# Editing a minibinder against a GrdX family protein

The target was a GrdX family protein from Zhenpiania hominis.

Target sequence: MCYMIITNNPEVERYVKRKKKQFIVSKRNGTVKEVVMETRRLLMEGWSLVCDPLGGRKERANPYLTVVVGRNGTLESITCDVLRVEQLLDIYYRNRSYLEGLSERQRMDYSAIDCSLTCGALDKL

Starting binder sequence: SAVLAEIDEFFAEVFEFVEDAPDDVRELAEHIGRLARYGNDPALLDALRDSYDAHKGTLPPEEVVLRLARLV

Predicted complex (target, then binder):
């Protein structure tokens, strides 16, 4: 297996460790920024994005982010991957005021959404 | 508000559509509905309606709900 999952979502970490043990999880504490920083580091080490982390969207506000990277099976060139990752950070900062105002319940709903989308993506690998 | 009432009406239809689906599909629909209410955004509701109408009847409930999940 040549995949790694970078996430700040504790529900994704729990799911992968219980149901998808063939995948390596890198859990980041913090915001989308911490996920982007680790993803950028892995891209520089030769990892590539496996899925579109935006799912084809230009705009999306979710306090949780899950990225899947792999080796030997790239979607795009390193340049395209870096640009995609920078778009994620831009989207985060554009929505920061909204995200900072979320209640615990809203954050739990967003966590569940991110986890469900991640489960769907991993099932196709 | 009128937007919240429209959101509630739309999600009543979605919940009926998925009522016989597995628990995780119904729970996902509930998460989406709550997020739509929190946003209270008519543009989001229009996008949700468009996606639902485009795929209801051609895709299984799980795929329809996952496409809605990508919008919130």
């Amino acid at each position: 297996m040549c995949y790694m999952i970078i996430t700040n979502n504790p529900e994704v970490e729990r799911y992968v460790k219980r149901k998808k043990k063939q995948f390596i999880v890198s859990k980041r504490n913090g915001t989308v920024k911490e996920v982007v920083m680790e993803t950028r580091r892995l891209l520089m080490e030769g990892w590539s994005l496996v899925c579109d982390p935006l799912g084809g969207r230009k705009e999306r506000a979710n306090p949780y982010l899950t990225v899947v990277v792999g080796r030997n099976g790239t979607l795009e060139s390193i340049t395209c991957d870096v640009l995609r990752v920078e778009q994620l950070l831009d989207i985060y900062y554009r929505n920061r005021s909204y995200l900072e105002g979320l209640s615990e319940r809203q954050r739990m709903d967003y966590s569940a959404i991110d986890c469900s989308l991640t489960c769907g993506a991993l099932d196709k690998l | 508000s009128a937007v919240l009432a429209e959101i509630d009406e739309f999600f009543a239809e979605v919940f009926e559509f998925v009522e016989d689906a597995p628990d995780d599909v119904r729970e996902l629909a509930e998460h989406i509905g709550r997020l739509a209410r929190y946003g209270n955004d008519p543009a989001l509701l229009d996008a949700l309606r468009d996606s639902y109408d485009a795929h209801k009847g051609t895709l299984p409930p799980e795929e329809v709900v996952l496409r809605l999940a990508r919008l919130v």

Every structure and binding outcome here was predicted by computation, and none was measured.

## L28Y

In the starting design, the first baseline, L28 on the binder's second helix packed against target I113 and S116. Replacing it with tyrosine was predicted to weaken binding sharply. The mutant could not be placed on the target with confidence, perhaps because a bulky, polar-tipped ring did not fit where leucine had.

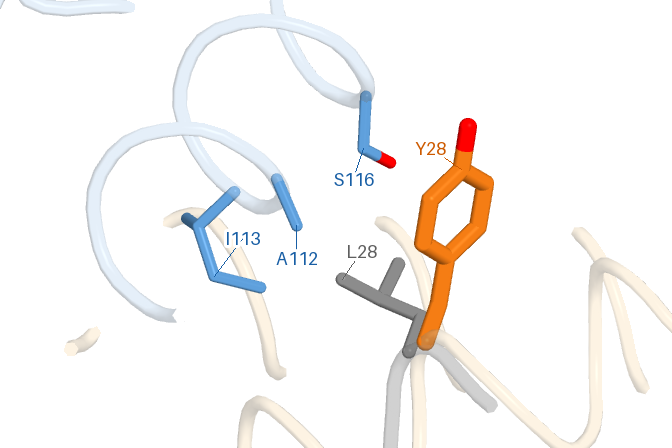
L28Y near target A112, I113 and S116, with the old side chain gray, the new one orange and target residues blue. Here and below, any dashes link polar atoms that lie close in one sampled model; a bond that most other predictions lack is treated as absent in the text.

## H31R

Binder H31, one turn further along, hydrogen-bonded to target D109 and leaned on A112 and I113. With arginine there, predicted binding was stronger, and the mutant became the baseline.

R31 formed a salt bridge with target D109 and packed against D109, A112 and I113. Arginine probably suited the site because its long stem could cover nonpolar surface while its charged tip met the acid. Nearby, binder L35 traded target I113 for Q106, and binder Y38 gave up its hydrogen bond to target D109 while reaching Y98 and L102.

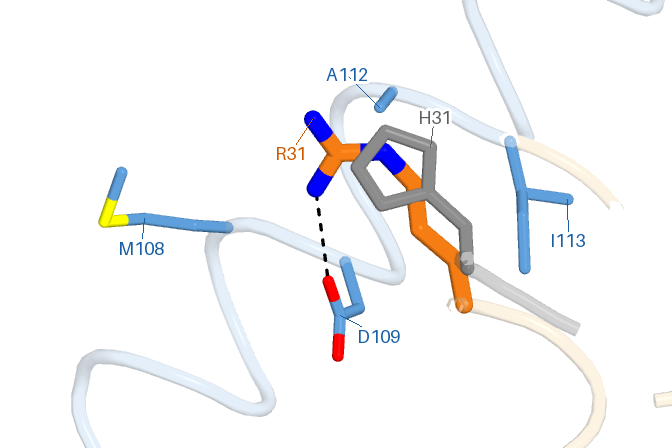
H31R with target M108, D109, A112 and I113.

## L35E/G39D

On the same binder helix, L35 rested against target Q106, D109 and Y110, while G39 only grazed target R60. Making both acidic was expected to reduce affinity greatly. No reliable binding mode emerged. Extra negative charge near target D109 was a plausible cause, though this mutant could not separate the edits.

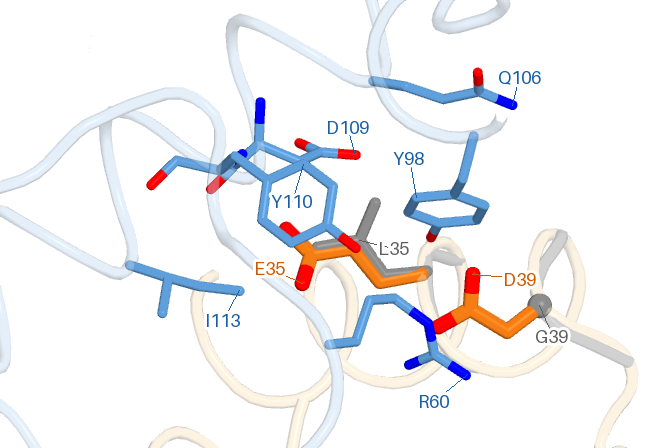
L35E/G39D laid onto the baseline pose, with target R60, Y98, Q106, D109, Y110 and I113.

## R34Y

Binder R34 made a salt bridge with target D109 but also sat near the like charge of target R105. Predicted affinity fell when it became tyrosine. The ring lay against target R105 and Q106, and binder V72 gained a backbone hydrogen bond to target Y110. Apparently neither made up for the lost charge pair.

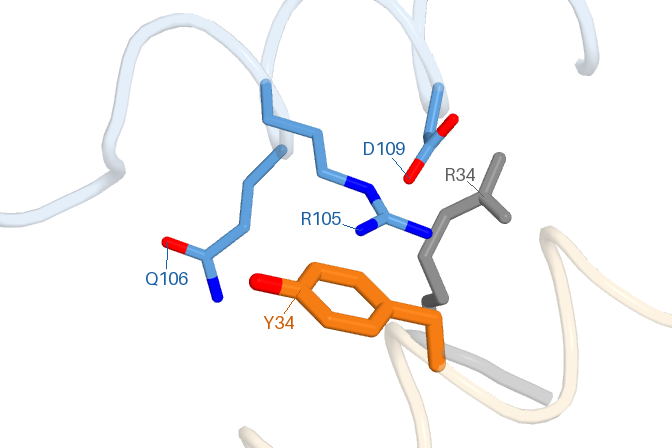
R34Y with target R105, Q106 and D109.

## I32V/L44E

Binder I32 just brushed target I113, and L44, on the third helix, had no lasting contact with the target. This pair of edits was predicted to weaken binding severely. The binder adopted a different pose, with neither new residue steadily engaged. Losing nonpolar bulk may have disturbed its own helix packing, but the contacts did not reveal a cause.

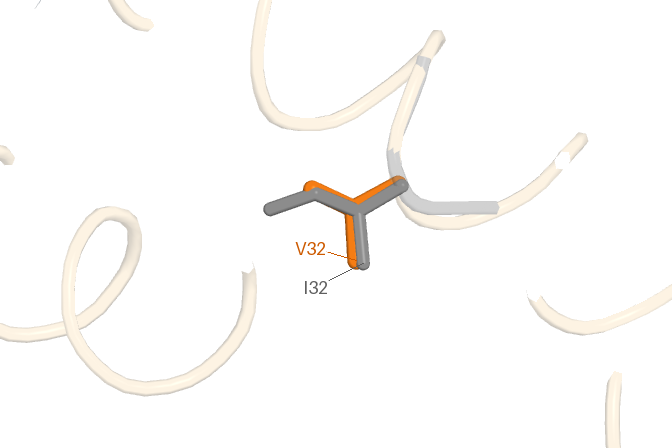
I32V with the old binder laid onto the new pose and no target residue close enough to draw.

## E16R

E16, on the binder's first helix, made no steady contact with the target. Reversing its charge left predicted binding about the same, and the baseline stood. The arginine found no partner on the target either.

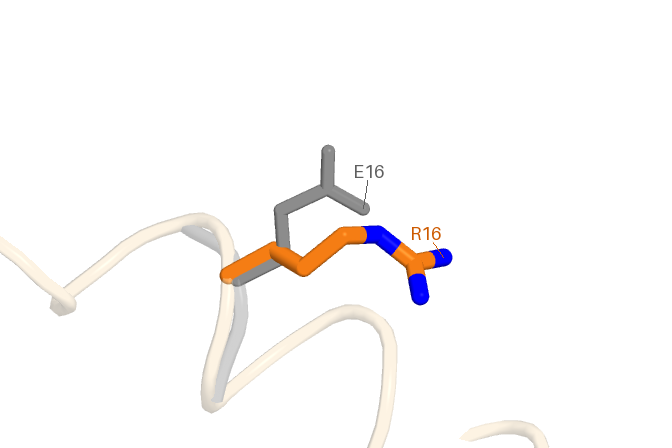
E16R, with no target residue within drawing range.

## L35D/Y38W

Binder L35 packed against target Q106, D109 and Y110, and binder Y38 against target Y98, L102 and Q106. Swapping in aspartate and tryptophan was expected to hurt badly, and the complex could not be modelled with confidence. An acid at 35 again accompanied a large loss, although the bigger ring at 38 may have contributed.

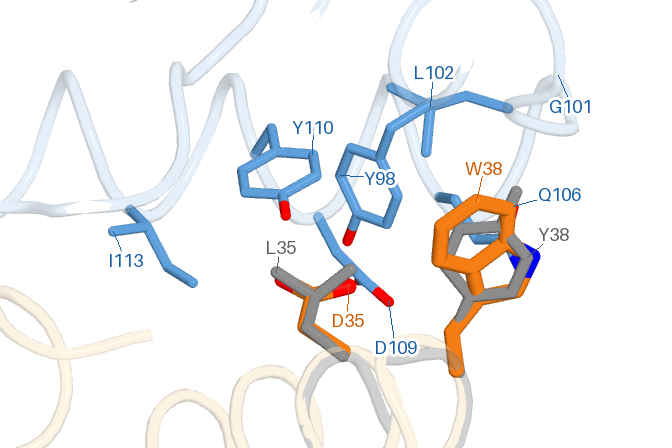
L35D/Y38W laid onto the baseline pose, with target Y98, G101, L102, Q106, D109, Y110 and I113.

## R34L/R70Q

This mutant replaced binder R34, the partner of target D109, along with R70 on the fourth helix, which lightly touched target G55, G56 and L117. Predicted affinity fell steeply. L34 only skimmed target R105 and D109, while Q70 settled against target L117. The missing salt bridge looked the likelier cause, though both edits remained suspects.

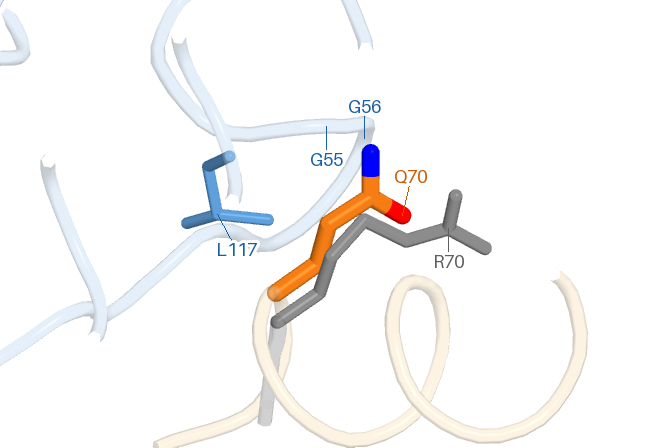
R70Q with target G55, G56 and L117.

## R34Y/R70V

The same binder arginines, one paired with target D109 and the other skirting G55, G56 and L117, became tyrosine and valine. Predicted binding was much weaker.

Y34 behaved as it had alone, V70 packed against target G55, R57 and L117, and binder Y38 lost touch with target L102. The drop exceeded that of R34Y by itself, suggesting that valine added a cost despite its contacts. Its branched side chain is a poor helix former, which may have mattered.

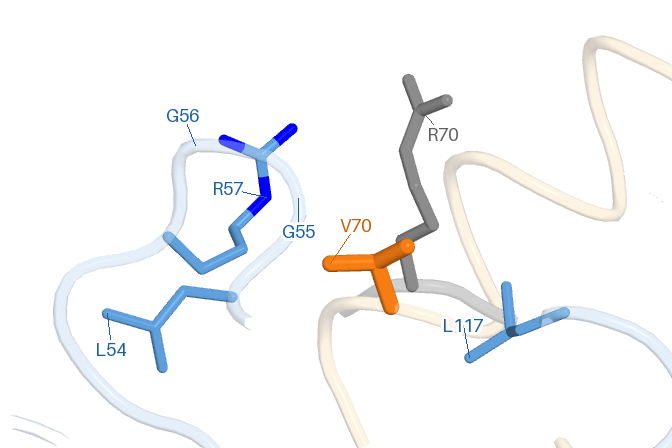
R70V with target L54, G55, G56, R57 and L117.

## D20G

Binder D20 lay in a loop, without a regular partner on the target. Changing it to glycine was expected to make little difference to affinity. G20 stayed out of the interface too, and the edit was not kept.

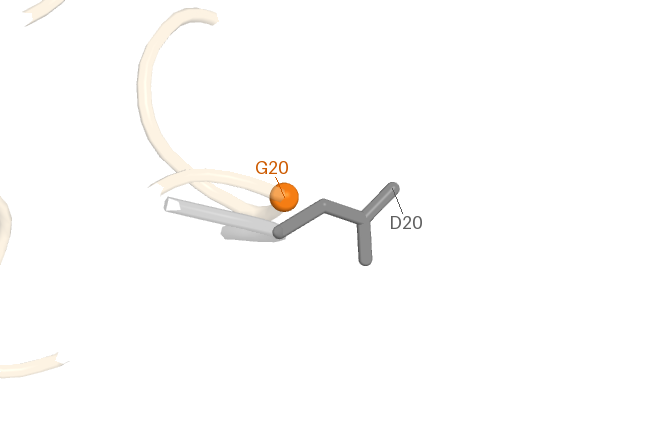
D20G, with no target residue near enough to show.

## L35F/L44Y

Aromatic rings replaced binder L35, which sat against target Q106, D109 and Y110, and binder L44, which had no stable target contact. The mutant was predicted to bind far more weakly and had no dependable pose. Phenylalanine kept position 35 nonpolar, so size or shape might also matter there, but L44Y could equally have been responsible.

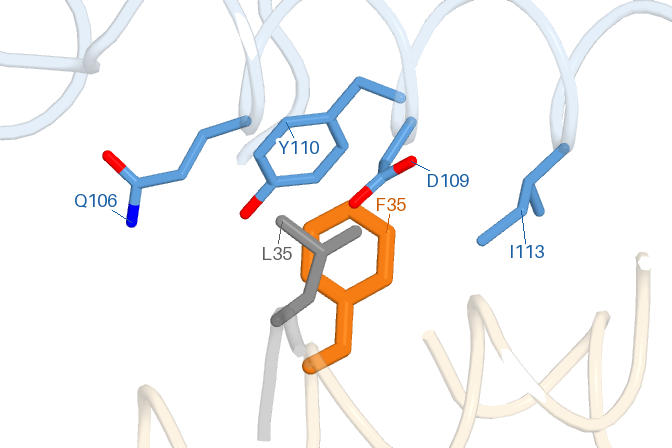
L35F with target Q106, D109, Y110 and I113.

## L28A/L35Q

Binder L28 covered target I113 and S116, and binder L35 covered target Q106, D109 and Y110. Shortening the former and making the latter polar was expected to reduce affinity drastically. The prediction gave no trustworthy placement. Both edits removed nonpolar surface from the binding helix, and either could have caused the loss.

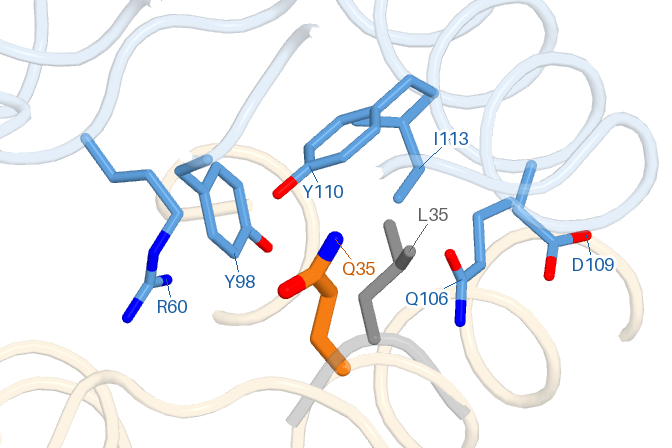
L35Q laid onto the baseline pose, with target R60, Y98, Q106, D109, Y110 and I113.

## A69M

A69, on the binder's fourth helix, packed against target L117. Extending it to methionine was predicted to weaken binding.

M69 reached target I113 and S116 as well as L117, but binder L28 lost both I113 and S116, and binder L66 lost S116. The longer side chain seemed to crowd out its neighbours. New contacts from binder R34 to target R105, and from binder Y38 to target Y98 and G101, evidently did not compensate.

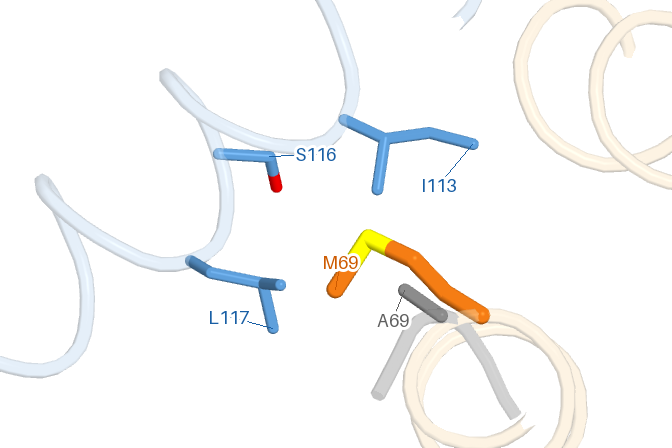
A69M with target I113, S116 and L117.

## L35E

Here glutamate replaced binder L35, the leucine against target Q106, D109 and Y110, with no accompanying edit. Predicted affinity fell sharply, and again no credible pose was found. L35E was therefore sufficient for a large loss without G39D. It probably stripped nonpolar cover from target Y110 while pressing an acid against D109.

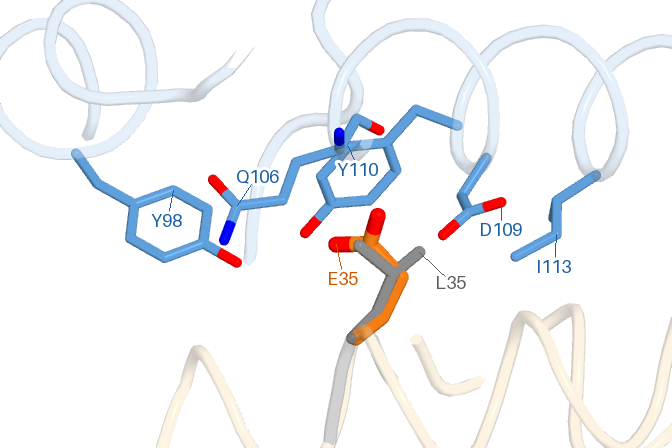
L35E laid onto the baseline pose, with target Y98, Q106, D109, Y110 and I113.

## A12G/H55F

Neither A12 on the binder's first helix nor H55 on its third consistently touched the target. With glycine and phenylalanine in their places, predicted binding was essentially unchanged. Both stayed clear of the interface, and the baseline was retained.

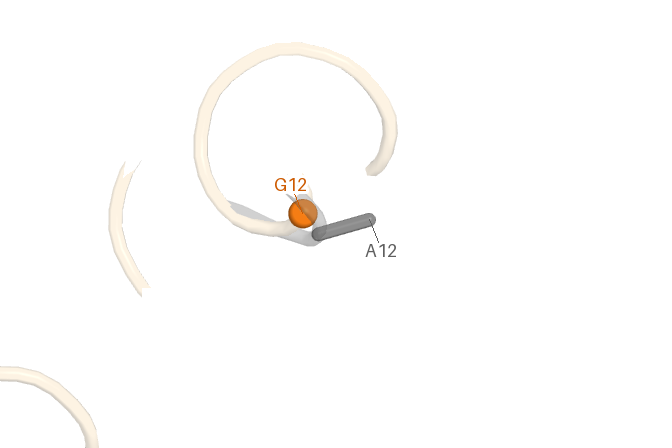
A12G, with no target residue close enough to appear.

## F17L/E19R

Binder F17, late in the first helix, and E19, in the following loop, also lacked steady target contacts. Changing them to leucine and arginine was expected to neither help nor hurt appreciably. The new side chains did not engage the target and were not carried forward.

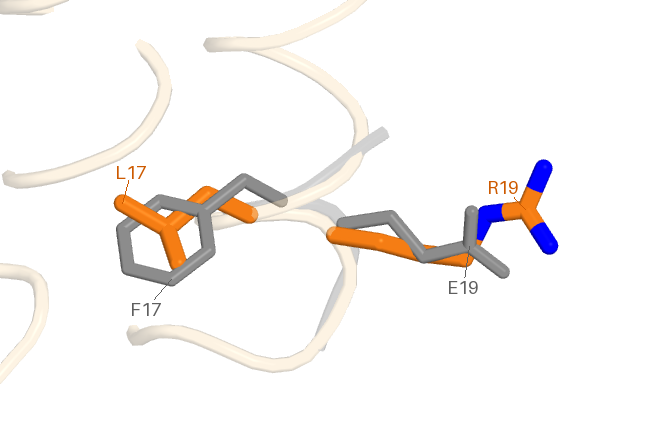
F17L/E19R, with no target residue in drawing range.

## R70Q

Binder R70, in glancing contact with target G55, G56 and L117, was now changed to glutamine on its own. Predicted affinity held roughly level, and the arginine stayed. Q70 packed against target L117, as it had in R34L/R70Q. That mutant's large loss thus pointed to R34L and the broken salt bridge with target D109.

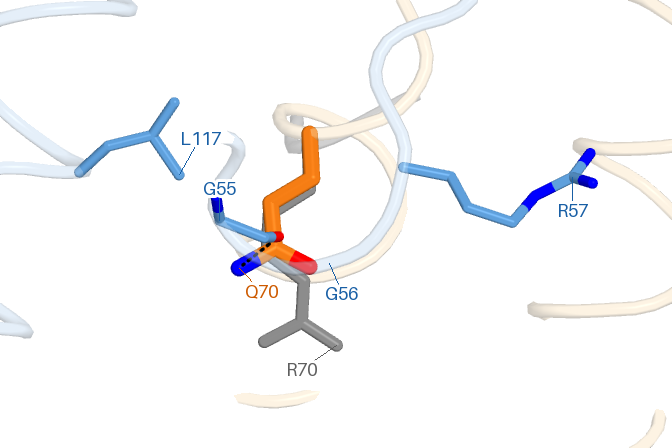
R70Q with target G55, G56, R57 and L117.

## Y38D/R67E

Binder Y38 lay against target Y98, L102 and Q106, whereas R67 on the fourth helix had no persistent target contact. Making both acidic was expected to enhance affinity, and this mutant became the baseline.

D38 formed a salt bridge with target R105, and both hydrogen-bonded to and packed against Q106. E67 stayed off the target, while binder L66 gained contact with target L117. An acid at 38 plausibly complemented R105 and eased its repulsion of binder R34, but neither edit was tested alone, so the credit belonged to the pair.

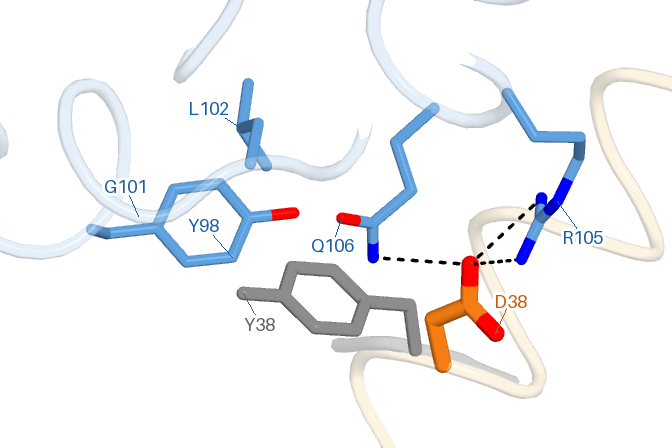
Y38D with target Y98, G101, L102, R105 and Q106.

## R31L/R34E

Binder R31 and R34 both formed salt bridges with target D109, with R31 also against A112 and I113, and R34 against R105. Substituting leucine and glutamate was predicted to weaken binding dramatically. The binder moved to another pose, where L31 met target L117 and E34 paired with target K124. Removing the positive charges around D109 had probably released the helix from its original site.

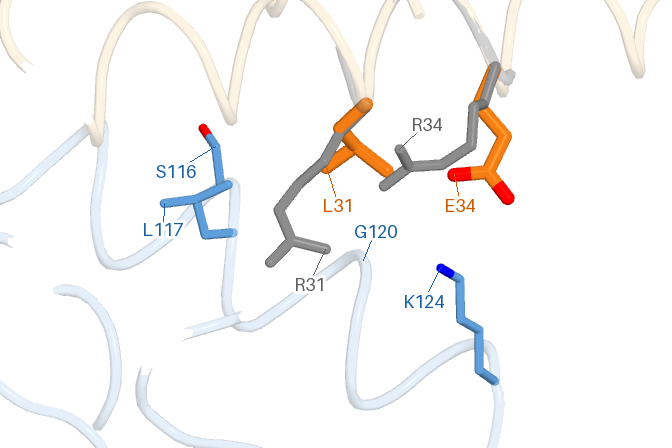
R31L/R34E with the old binder laid onto the new pose, showing target S116, L117, G120 and K124.

## H31R/Y38D/R67E

The best design carried H31R/Y38D/R67E. Its predicted binding was far stronger than that of the starting design, and its interface was modelled with confidence.

Final binder sequence: SAVLAEIDEFFAEVFEFVEDAPDDVRELAERIGRLARDGNDPALLDALRDSYDAHKGTLPPEEVVLELARLV

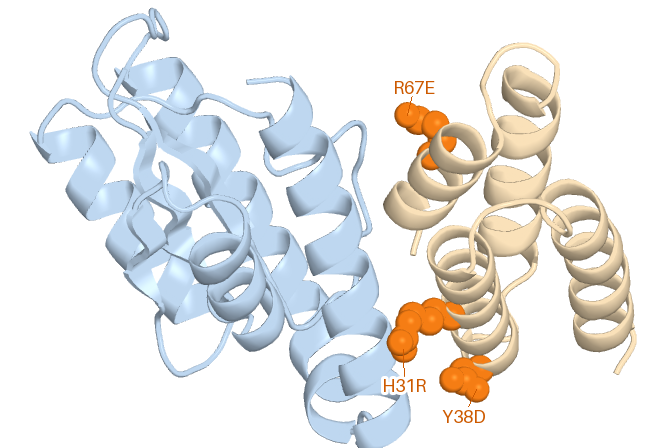
The final complex, with the target pale blue, the binder pale orange and side chains that differ from the start as orange spheres.

## What this target wants from a binder

The predictions favored a binder whose second helix matched the charges along the target's surface. That meant arginine at binder positions 31 and 34 to pair with target D109, with R31 also covering A112 and I113. Aspartate at binder 38 suited target R105 and Q106, although its predicted benefit was seen only together with R67E.

They also favored leucine at binder 28, against target I113 and S116, and at binder 35, against target Q106, D109 and Y110. On the fourth helix, binder L66 and a small residue at 69 covered target L117, and position 70 accepted arginine or glutamine. The edits tried at binder 12, 16, 17, 19, 20 and 55 mattered little.

The changes to avoid, by these predictions, were an acid at binder 35, a large ring at 28, a long side chain at 69 and loss of the positive charge at 34. Binder I32 and L44 were also safer left alone, though they were only changed in combinations. Extra contacts were not enough to raise predicted affinity when they displaced a neighbour's packing or cost a salt bridge with target D109.